User: An arginine sits beside a hydrophobic patch at this site on MqsA, an antitoxin from Alphaproteobacteria. What does that surface want from a 64-residue minibinder?

Target: MTNAGLKEVFGRLGQVQDVDRNQSGSRESLVLRPEGATSAINAIAATRALAQCGITLLRAKRAVEAVIAGGEVTLVLPKVASRDQLVEELAAAGLQGKFLRKRLRITSKSVAKKWVKKVRERAGLTQEQFAVTYGMDLKTLQKYEHGDSIPASSVLSYLQMIEADPEAVKRIRIEG

Starting binder: SEEQEEKNMGKSIDYYDRFYNWYKREKAKMKAEGASEEELAAYLKKFNEVGIEMMEEYEEKLSQ

Here is the predicted structure of the unmutated complex.
């Protein structure tokens, strides 16, 4: 197919209709990478798939261009109707899409203390051992486990990482 | 207006979708006719280059 033939077809495709984007869906944080070679990415298909999820075509195009140039992009999509369908559409366009964990939101001191204690006990550590191992102030950890305060969002995120992979977090803290 | 911008977005998305569907049909035809992986990759490169240009022109037209 020549460039002239492609442009002729595009001229005929100008009879478009107003279609709806996703009317509802979950807010998701997505990490995009090439699934294979960046030359195998269909930029049009990828941009369209992302724009369907509630971002502008310009933002979607910039994200795809950044993946092609730099290999990885993280973005927020306000209206993902189906995680599986989006991943499939992105794969068809030559992209791998993976979702980030949602931030943990705890607004009750009772829920927070139980969860913090559970994270520590699953690691098999005393409060003193946990504080030293993960670089937390011992008195602050004790306040969390007594229900005296709710950890700030950054502390909750750190504890989520410890819960998910305590050995990886410990490894990062070990010098050398 | 905000309502007109959302309407233009919907038209732009439909245009992208029609263009991509046409690409899929042409790729399938090329495969059925025995196109090599090298020929398919060259077509995708042209599709991306020409398609981006055409979509940008269409989006600019809608903003007028």
């Amino acid at each position: 197919m020549t460039n002239a033939g492609l442009k002729e077809v595009f001229g005929r495709l100008g009879q478009v209709q107003d279609v709806d984007r996703n009317q509802s869906g979950s807010r998701e944080s997505l990490v995009l990478r090439p699934e294979g070679a960046t030359s195998a990415i269909n930029a049009i298909a990828a941009t369209r798939a992302l724009a369907q999820c509630g971002i502008t075509l310009l933002r979607a195009k910039r994200a795809v261009e950044a993946v092609i140039a730099g290999g990885e992009v993280t973005l927020v999509l306000p209206k993902v109707a189906s995680r599986d369908q989006l991943v499939e559409e992105l794969a068809a366009a030559g992209l791998q899409g993976k979702f980030l964990r949602k931030r943990l939101r705890i607004t009750s001191k009772s829920v927070a203390k139980k969860w913090v204690k559970k994270v520590r006990e699953r690691a098999g550590l005393t409060q003193e051992q946990f504080a030293v191992t993960y670089g937390m102030d011992l008195k602050t950890l004790q306040k969390y486990e007594h229900g005296d305060s709710i950890p700030a969002s950054s502390v909750l995120s750190y504890l989520q990482m410890i819960e998910a992979d305590p050995e990886a977090v410990k490894r990062i803290r070990i010098e050398g | 207006s905000e309502e007109q911008e959302e309407k233009n977005m919907g038209k732009s998305i439909d245009y992208y979708d029609r263009f991509y569907n046409w690409y899929k049909r042409e790729k399938a035809k090329m495969k059925a006719e025995g196109a090599s992986e090298e020929e398919l990759a060259a077509y995708l490169k042209k599709f991306n280059e020409v398609g981006i240009e055409m979509m940008e022109e269409y989006e600019e037209k809608l903003s007028q």

Reply: The binder meets it with two helices, and each trial compares a mutated binder with the incumbent, the best design so far. All structures and outcomes here are predictions, with no experimental affinity measurements behind them.

User: What does Tyr23Phe do in the first helix?

Reply: Predicted binding is sharply reduced. Tyr23 only grazes the target's Asn42, yet without its hydroxyl the binder cannot be placed reliably. So faint a contact does not explain the loss.

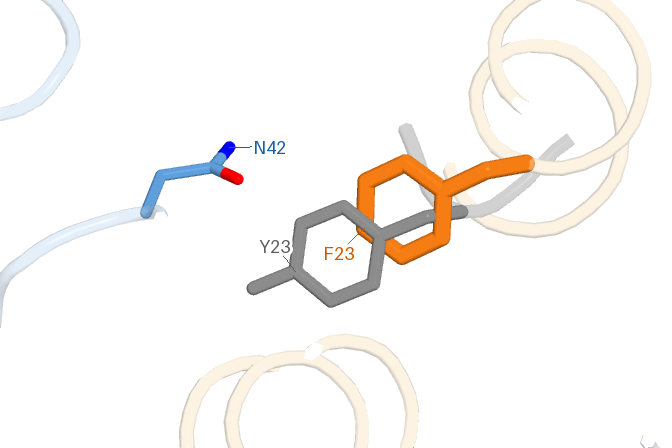
Tyr23Phe near target Asn42, with the old side chain gray, the new one orange and the target blue. Each close-up shows one of several predicted models, with close polar atoms joined by dashes; some don't hold up in repeat predictions, and the text doesn't count them.

User: And Asn48Met, in the second helix?

Reply: It is expected to hurt badly. Asn48 hydrogen-bonds to the target backbone at Ile41 and Ala43. Methionine lacks the amide for this, which may be why no dependable pose emerges.

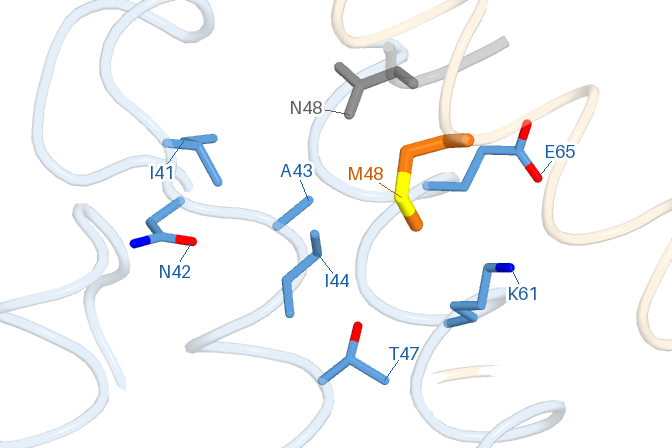
Asn48Met beside target Ile41, Asn42 and Ala43.

User: What about Asp17Gln?

Reply: The modelled interaction gets much stronger, making this the incumbent. Asp17 forms a salt bridge with the target's Arg48, whereas glutamine both hydrogen-bonds to that arginine and lies against it. A longer, neutral side chain may fit better and cost less to strip of water. The binder's Met55 also gains contact with target Phe10.

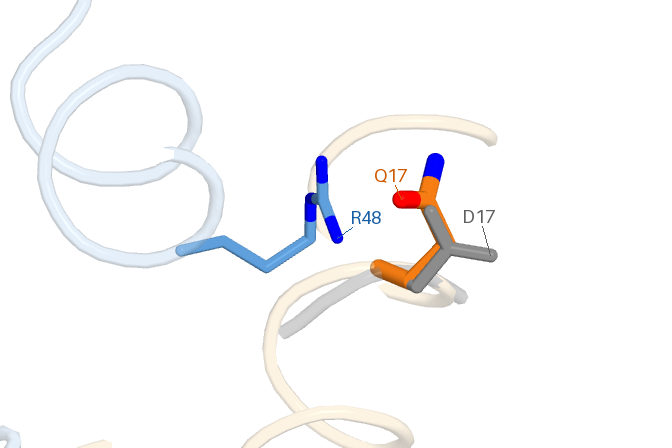
Asp17Gln next to target Arg48.

User: How does Phe19Met fare?

Reply: It outperforms in silico and is carried forward. Methionine keeps the ring's contacts with target Phe10 and Ile44 and adds Leu13, perhaps because a flexible chain follows this hydrophobic patch more closely. Target Phe10 loses the binder's Met55, but gains contact with its Trp22 and a backbone hydrogen bond from its Tyr15.

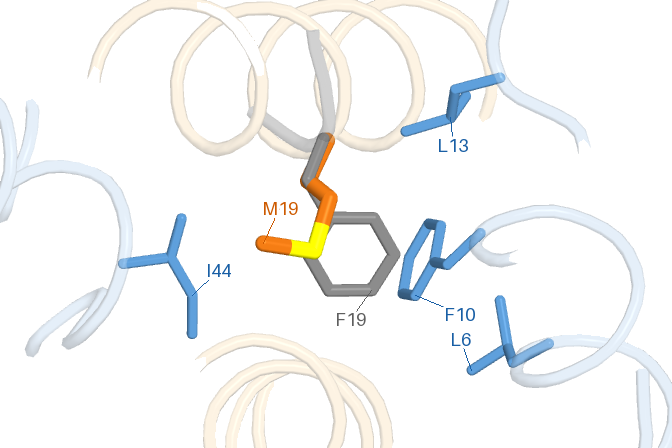
Phe19Met among target Phe10, Leu13 and Ile44.

User: What happens with Tyr43Ile?

Reply: Predicted binding is essentially unchanged, so the incumbent stays. Tyrosine rests on target Leu6, while isoleucine just brushes target Met1. The binder's Trp22 picks up both residues, possibly compensating.

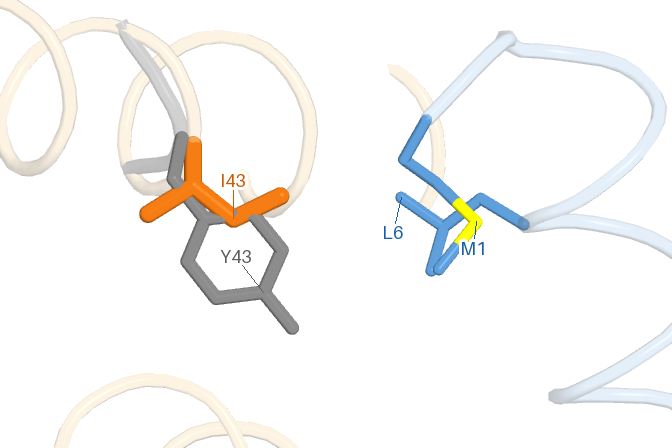
Tyr43Ile near target Met1 and Leu6.

User: And Met9Trp?

Reply: It is predicted to destabilize the complex greatly. Met9 lies against target Arg21, Thr56 and Leu57; tryptophan trades Thr56 for Val19, Asp20 and Gln52. Meanwhile the binder's Ile13 loses target Arg21 and Ala51, suggesting that the bulky ring makes its contacts at a neighbor's expense.

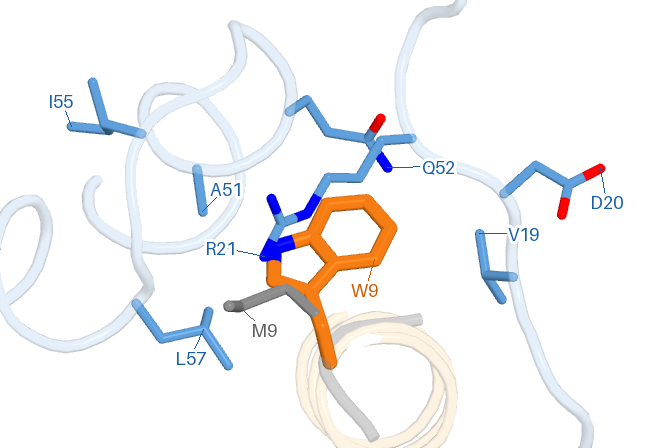
Met9Trp among target Val19, Asp20, Arg21, Gln52 and Leu57.

User: What if Met9Trp comes with Glu53Gln?

Reply: The pair underperforms by a wide margin in silico. Binder Ile13 loses the same contacts, and Glu53's salt bridge to target Lys7 dwindles to a faint touch. Since tryptophan alone does so poorly, the effect of Glu53Gln is unclear.

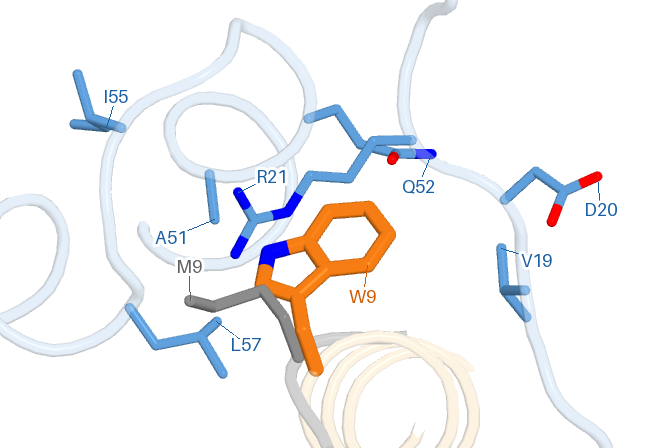
Met9Trp in the double mutant, near target Asp20, Arg21, Gln52 and Leu57.

User: What does Ile13Gln do?

Reply: The modelled interaction gets far weaker, with no trustworthy pose. Ile13 nestles among target Val19, Arg21, Arg48 and Ala51. Arginine stems offer nonpolar surface too, so a polar amide is probably a poor match for this pocket.

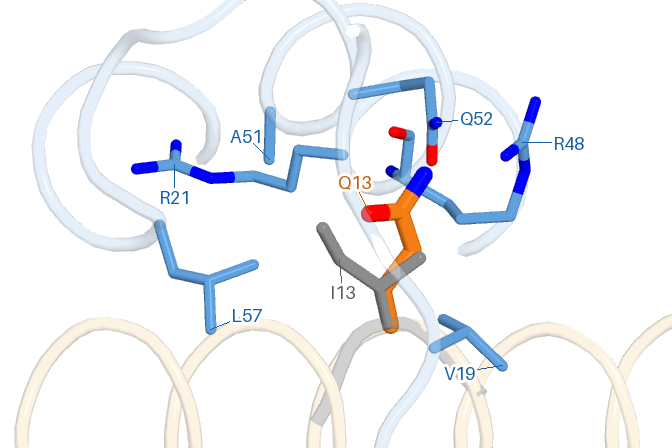
Ile13Gln laid onto the earlier pose, with target Val19, Arg21, Arg48 and Ala51.

User: How about Asn48Tyr?

Reply: Predicted binding falls steeply. Tyrosine leans on target Ile44 but gives up both backbone hydrogen bonds. The binder shifts, perhaps to accommodate the ring, and its Glu6 loses a salt bridge with target Arg21.

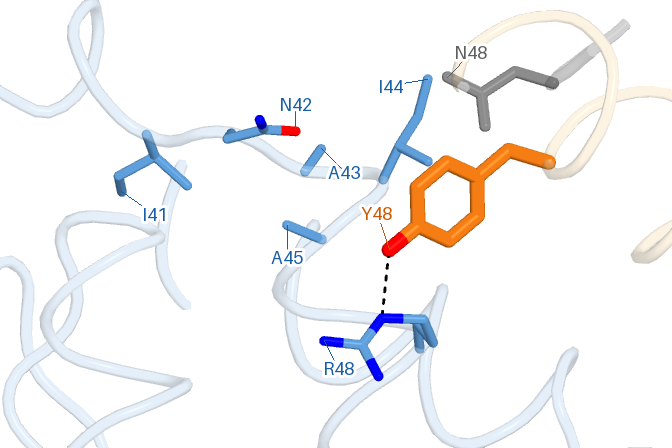
Asn48Tyr beside target Ile41, Ala43 and Ile44.

User: And Glu6Gly?

Reply: This is expected to hurt severely. The salt bridge to target Arg21 disappears, and binder Met9 loses target Arg21, Thr56 and Leu57. The charge pair may pin down this end of the helix, and glycine may also loosen the helix itself.

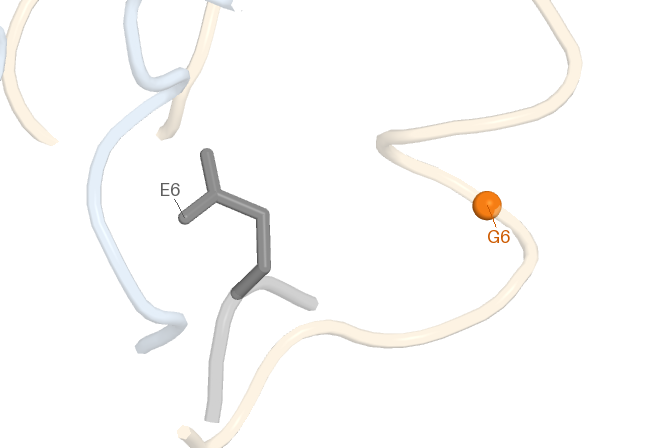
Glu6Gly, with the old binder laid onto the new pose and no target residue close enough to draw.

User: What comes of Tyr20Arg?

Reply: It strongly underperforms in silico. Tyr20 covers target Asn42 and Ala45, and with arginine there is no convincing placement of the binder. A flat ring likely suits that surface better than a flexible, charged chain.

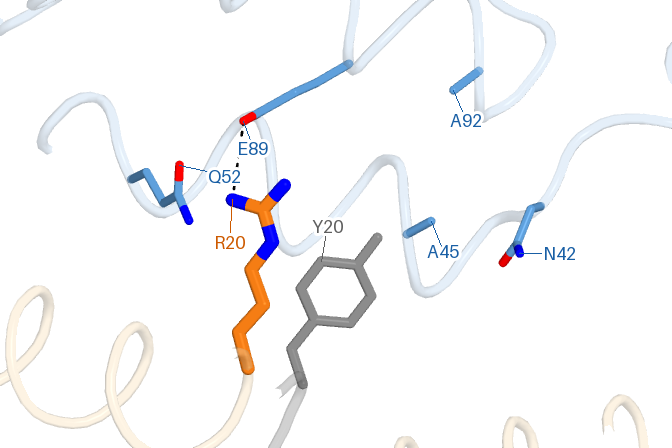
Tyr20Arg near target Asn42 and Ala45.

User: What about Tyr16Leu together with Tyr43Phe?

Reply: The pair is predicted to stabilize the complex, and both join the incumbent. Leu16 retains target Ile44, Thr47 and Arg48 while releasing Leu57. Phe43 has only a glancing contact with target Leu6, and binder Trp22 now reaches target Met1 and Leu6. Smaller side chains may let the helices settle, but neither mutation can be credited alone.

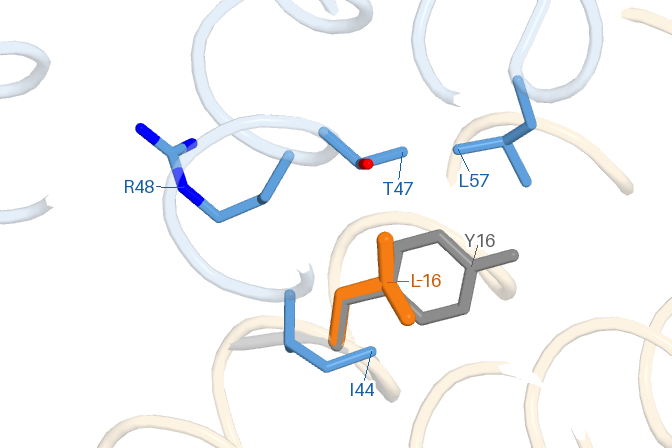
Tyr16Leu among target Ile44, Thr47, Arg48 and Leu57.

User: How does Trp22Tyr compare?

Reply: The modelled interaction gets weaker. Tryptophan spans target Met1, Leu6, Val9 and Phe10, while tyrosine misses Met1. Binder Tyr15 also loses its hydrogen bond to the target backbone. A single ring seems too small for this patch.

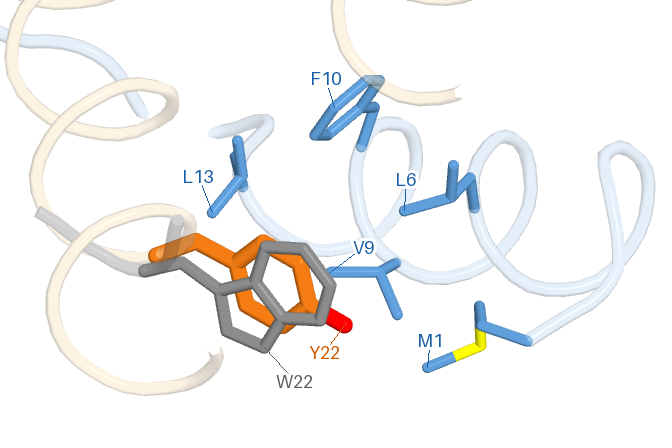
Trp22Tyr against target Met1, Leu6, Val9 and Phe10.

User: And Leu16Asp?

Reply: Predicted binding is greatly reduced. Aspartate forms a salt bridge with target Arg48 but abandons leucine's packing against Ile44, Thr47 and that arginine. The binder moves, and its Glu6, Lys7 and Met9 lose contacts. A new charge pair apparently cannot replace the nonpolar cover.

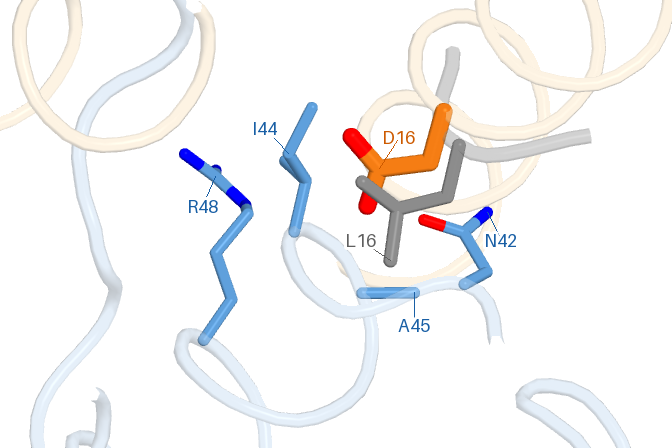
Leu16Asp near target Ile44 and Arg48, with the old binder laid onto the new pose.

User: What do Met19Ile and Asn48Trp do together?

Reply: They are predicted to destabilize the complex severely, leaving no reliable pose. The mutations replace both the methionine against target Phe10, Leu13 and Ile44 and the amide that bonds to the target backbone. The other replacements of Asn48 cast suspicion on tryptophan, though isoleucine may contribute.

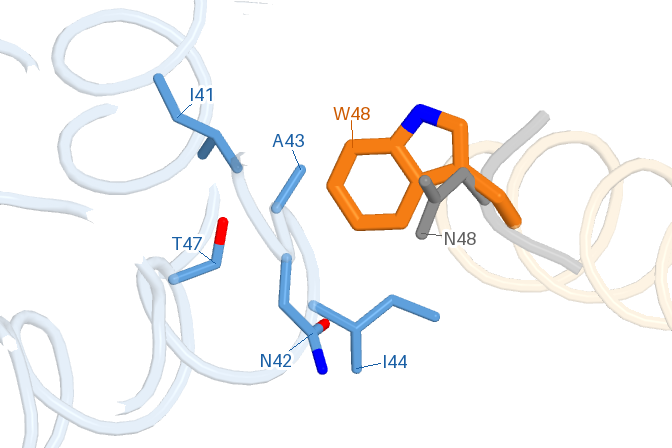
Asn48Trp beside target Ile41, Ala43 and Ile44.

User: What about Leu44Gly?

Reply: It performs about the same in silico and is not kept. Leucine touches target Ala40 and Asn42, while glycine has no lasting contact. The binder's Asn48 gains packing against target Asn42, which may offset the loss.

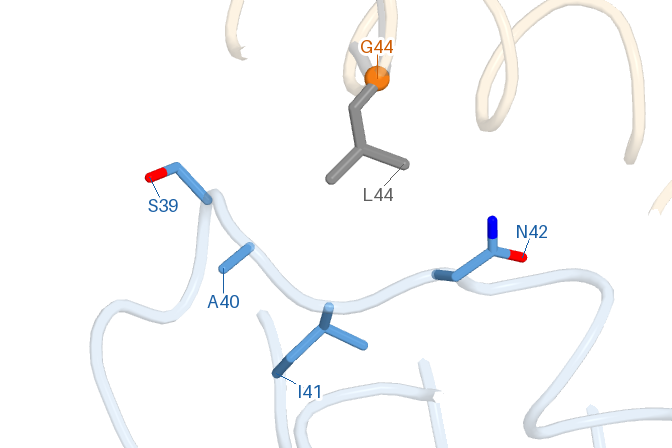
Leu44Gly near target Ala40 and Asn42.

User: And Trp22Leu?

Reply: It is expected to hurt. Leucine holds target Val9 and Phe10 but loses Met1 and Leu6, and binder Met9 slips from target Arg21 and Leu57 to Gly54 and Ile55. As with tyrosine, reduced reach is a plausible cause.

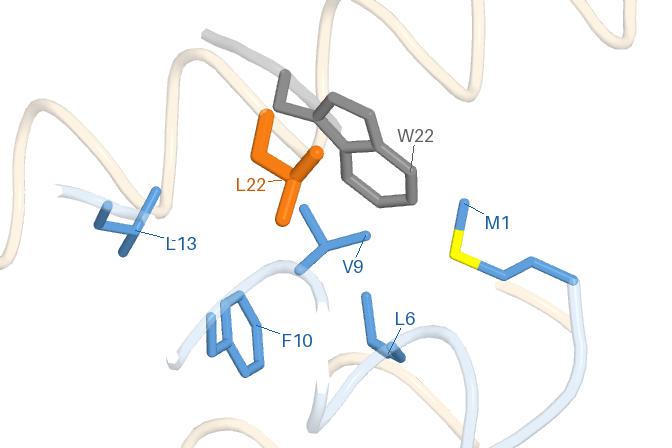
Trp22Leu with target Met1, Leu6, Val9 and Phe10.

User: How do Arg18His and Tyr23Asn fare together?

Reply: Predicted binding is reduced, so neither is kept. Arg18 hydrogen-bonds to the target backbone at Leu13 and Gln15 and lies along Leu13 and Val16; histidine keeps only the Leu13 packing. Asn23 gains a hydrogen bond to target Asn42. The lost hold on the loop may outweigh that gain, but the trial cannot separate the two mutations.

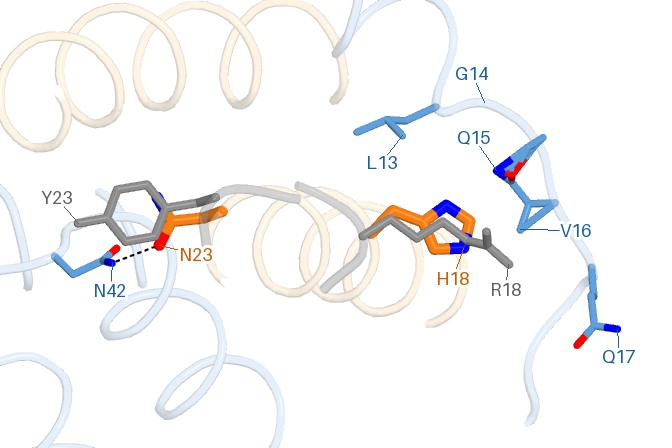
Arg18His and Tyr23Asn with target Leu13, Gln15, Val16 and Asn42.

User: Which design comes out best overall?

Reply: The one carrying Tyr16Leu, Asp17Gln, Phe19Met and Tyr43Phe, which far outperforms the start in silico and has a confidently predicted interface.

Its sequence: SEEQEEKNMGKSIDYLQRMYNWYKREKAKMKAEGASEEELAAFLKKFNEVGIEMMEEYEEKLSQ

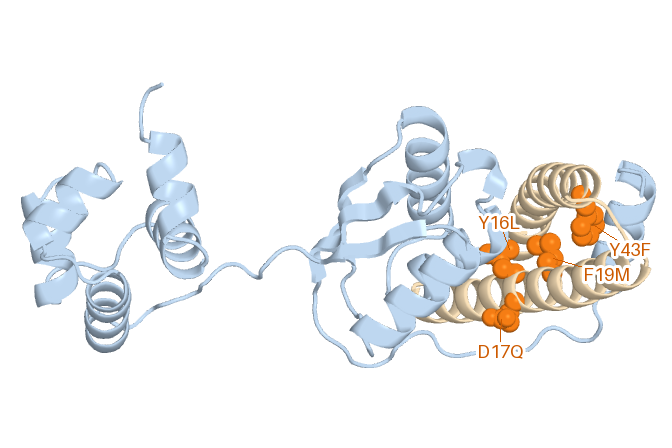
The whole final complex, with the target pale blue, the binder pale orange and the side chains that differ from the start as orange spheres.

User: So what does this target want from a binder?

Reply: The predictions favor nonpolar side chains sized to their surroundings: binder Met19 on target Phe10, Leu13 and Ile44, binder Leu16 beside target Ile44, and binder Ile13 near target Val19 and Ala51. Rings suit binder positions 20 and 22, with tryptophan best of those tried at 22.

Around that core, they favor specific polar partners. The binder's Asn48 and probably Arg18 hold the target backbone, its neutral Gln17 meets target Arg48, and its Glu6 pairs with target Arg21. Binder positions 43 and 44 look tolerant, while Tyr23 is worth keeping despite its slight contact.

On the binder, the predictions argue against a bulky ring at 9, a polar group at 13, a charge at 16 or 20, glycine at 6, and larger hydrophobic or aromatic side chains in place of Asn48.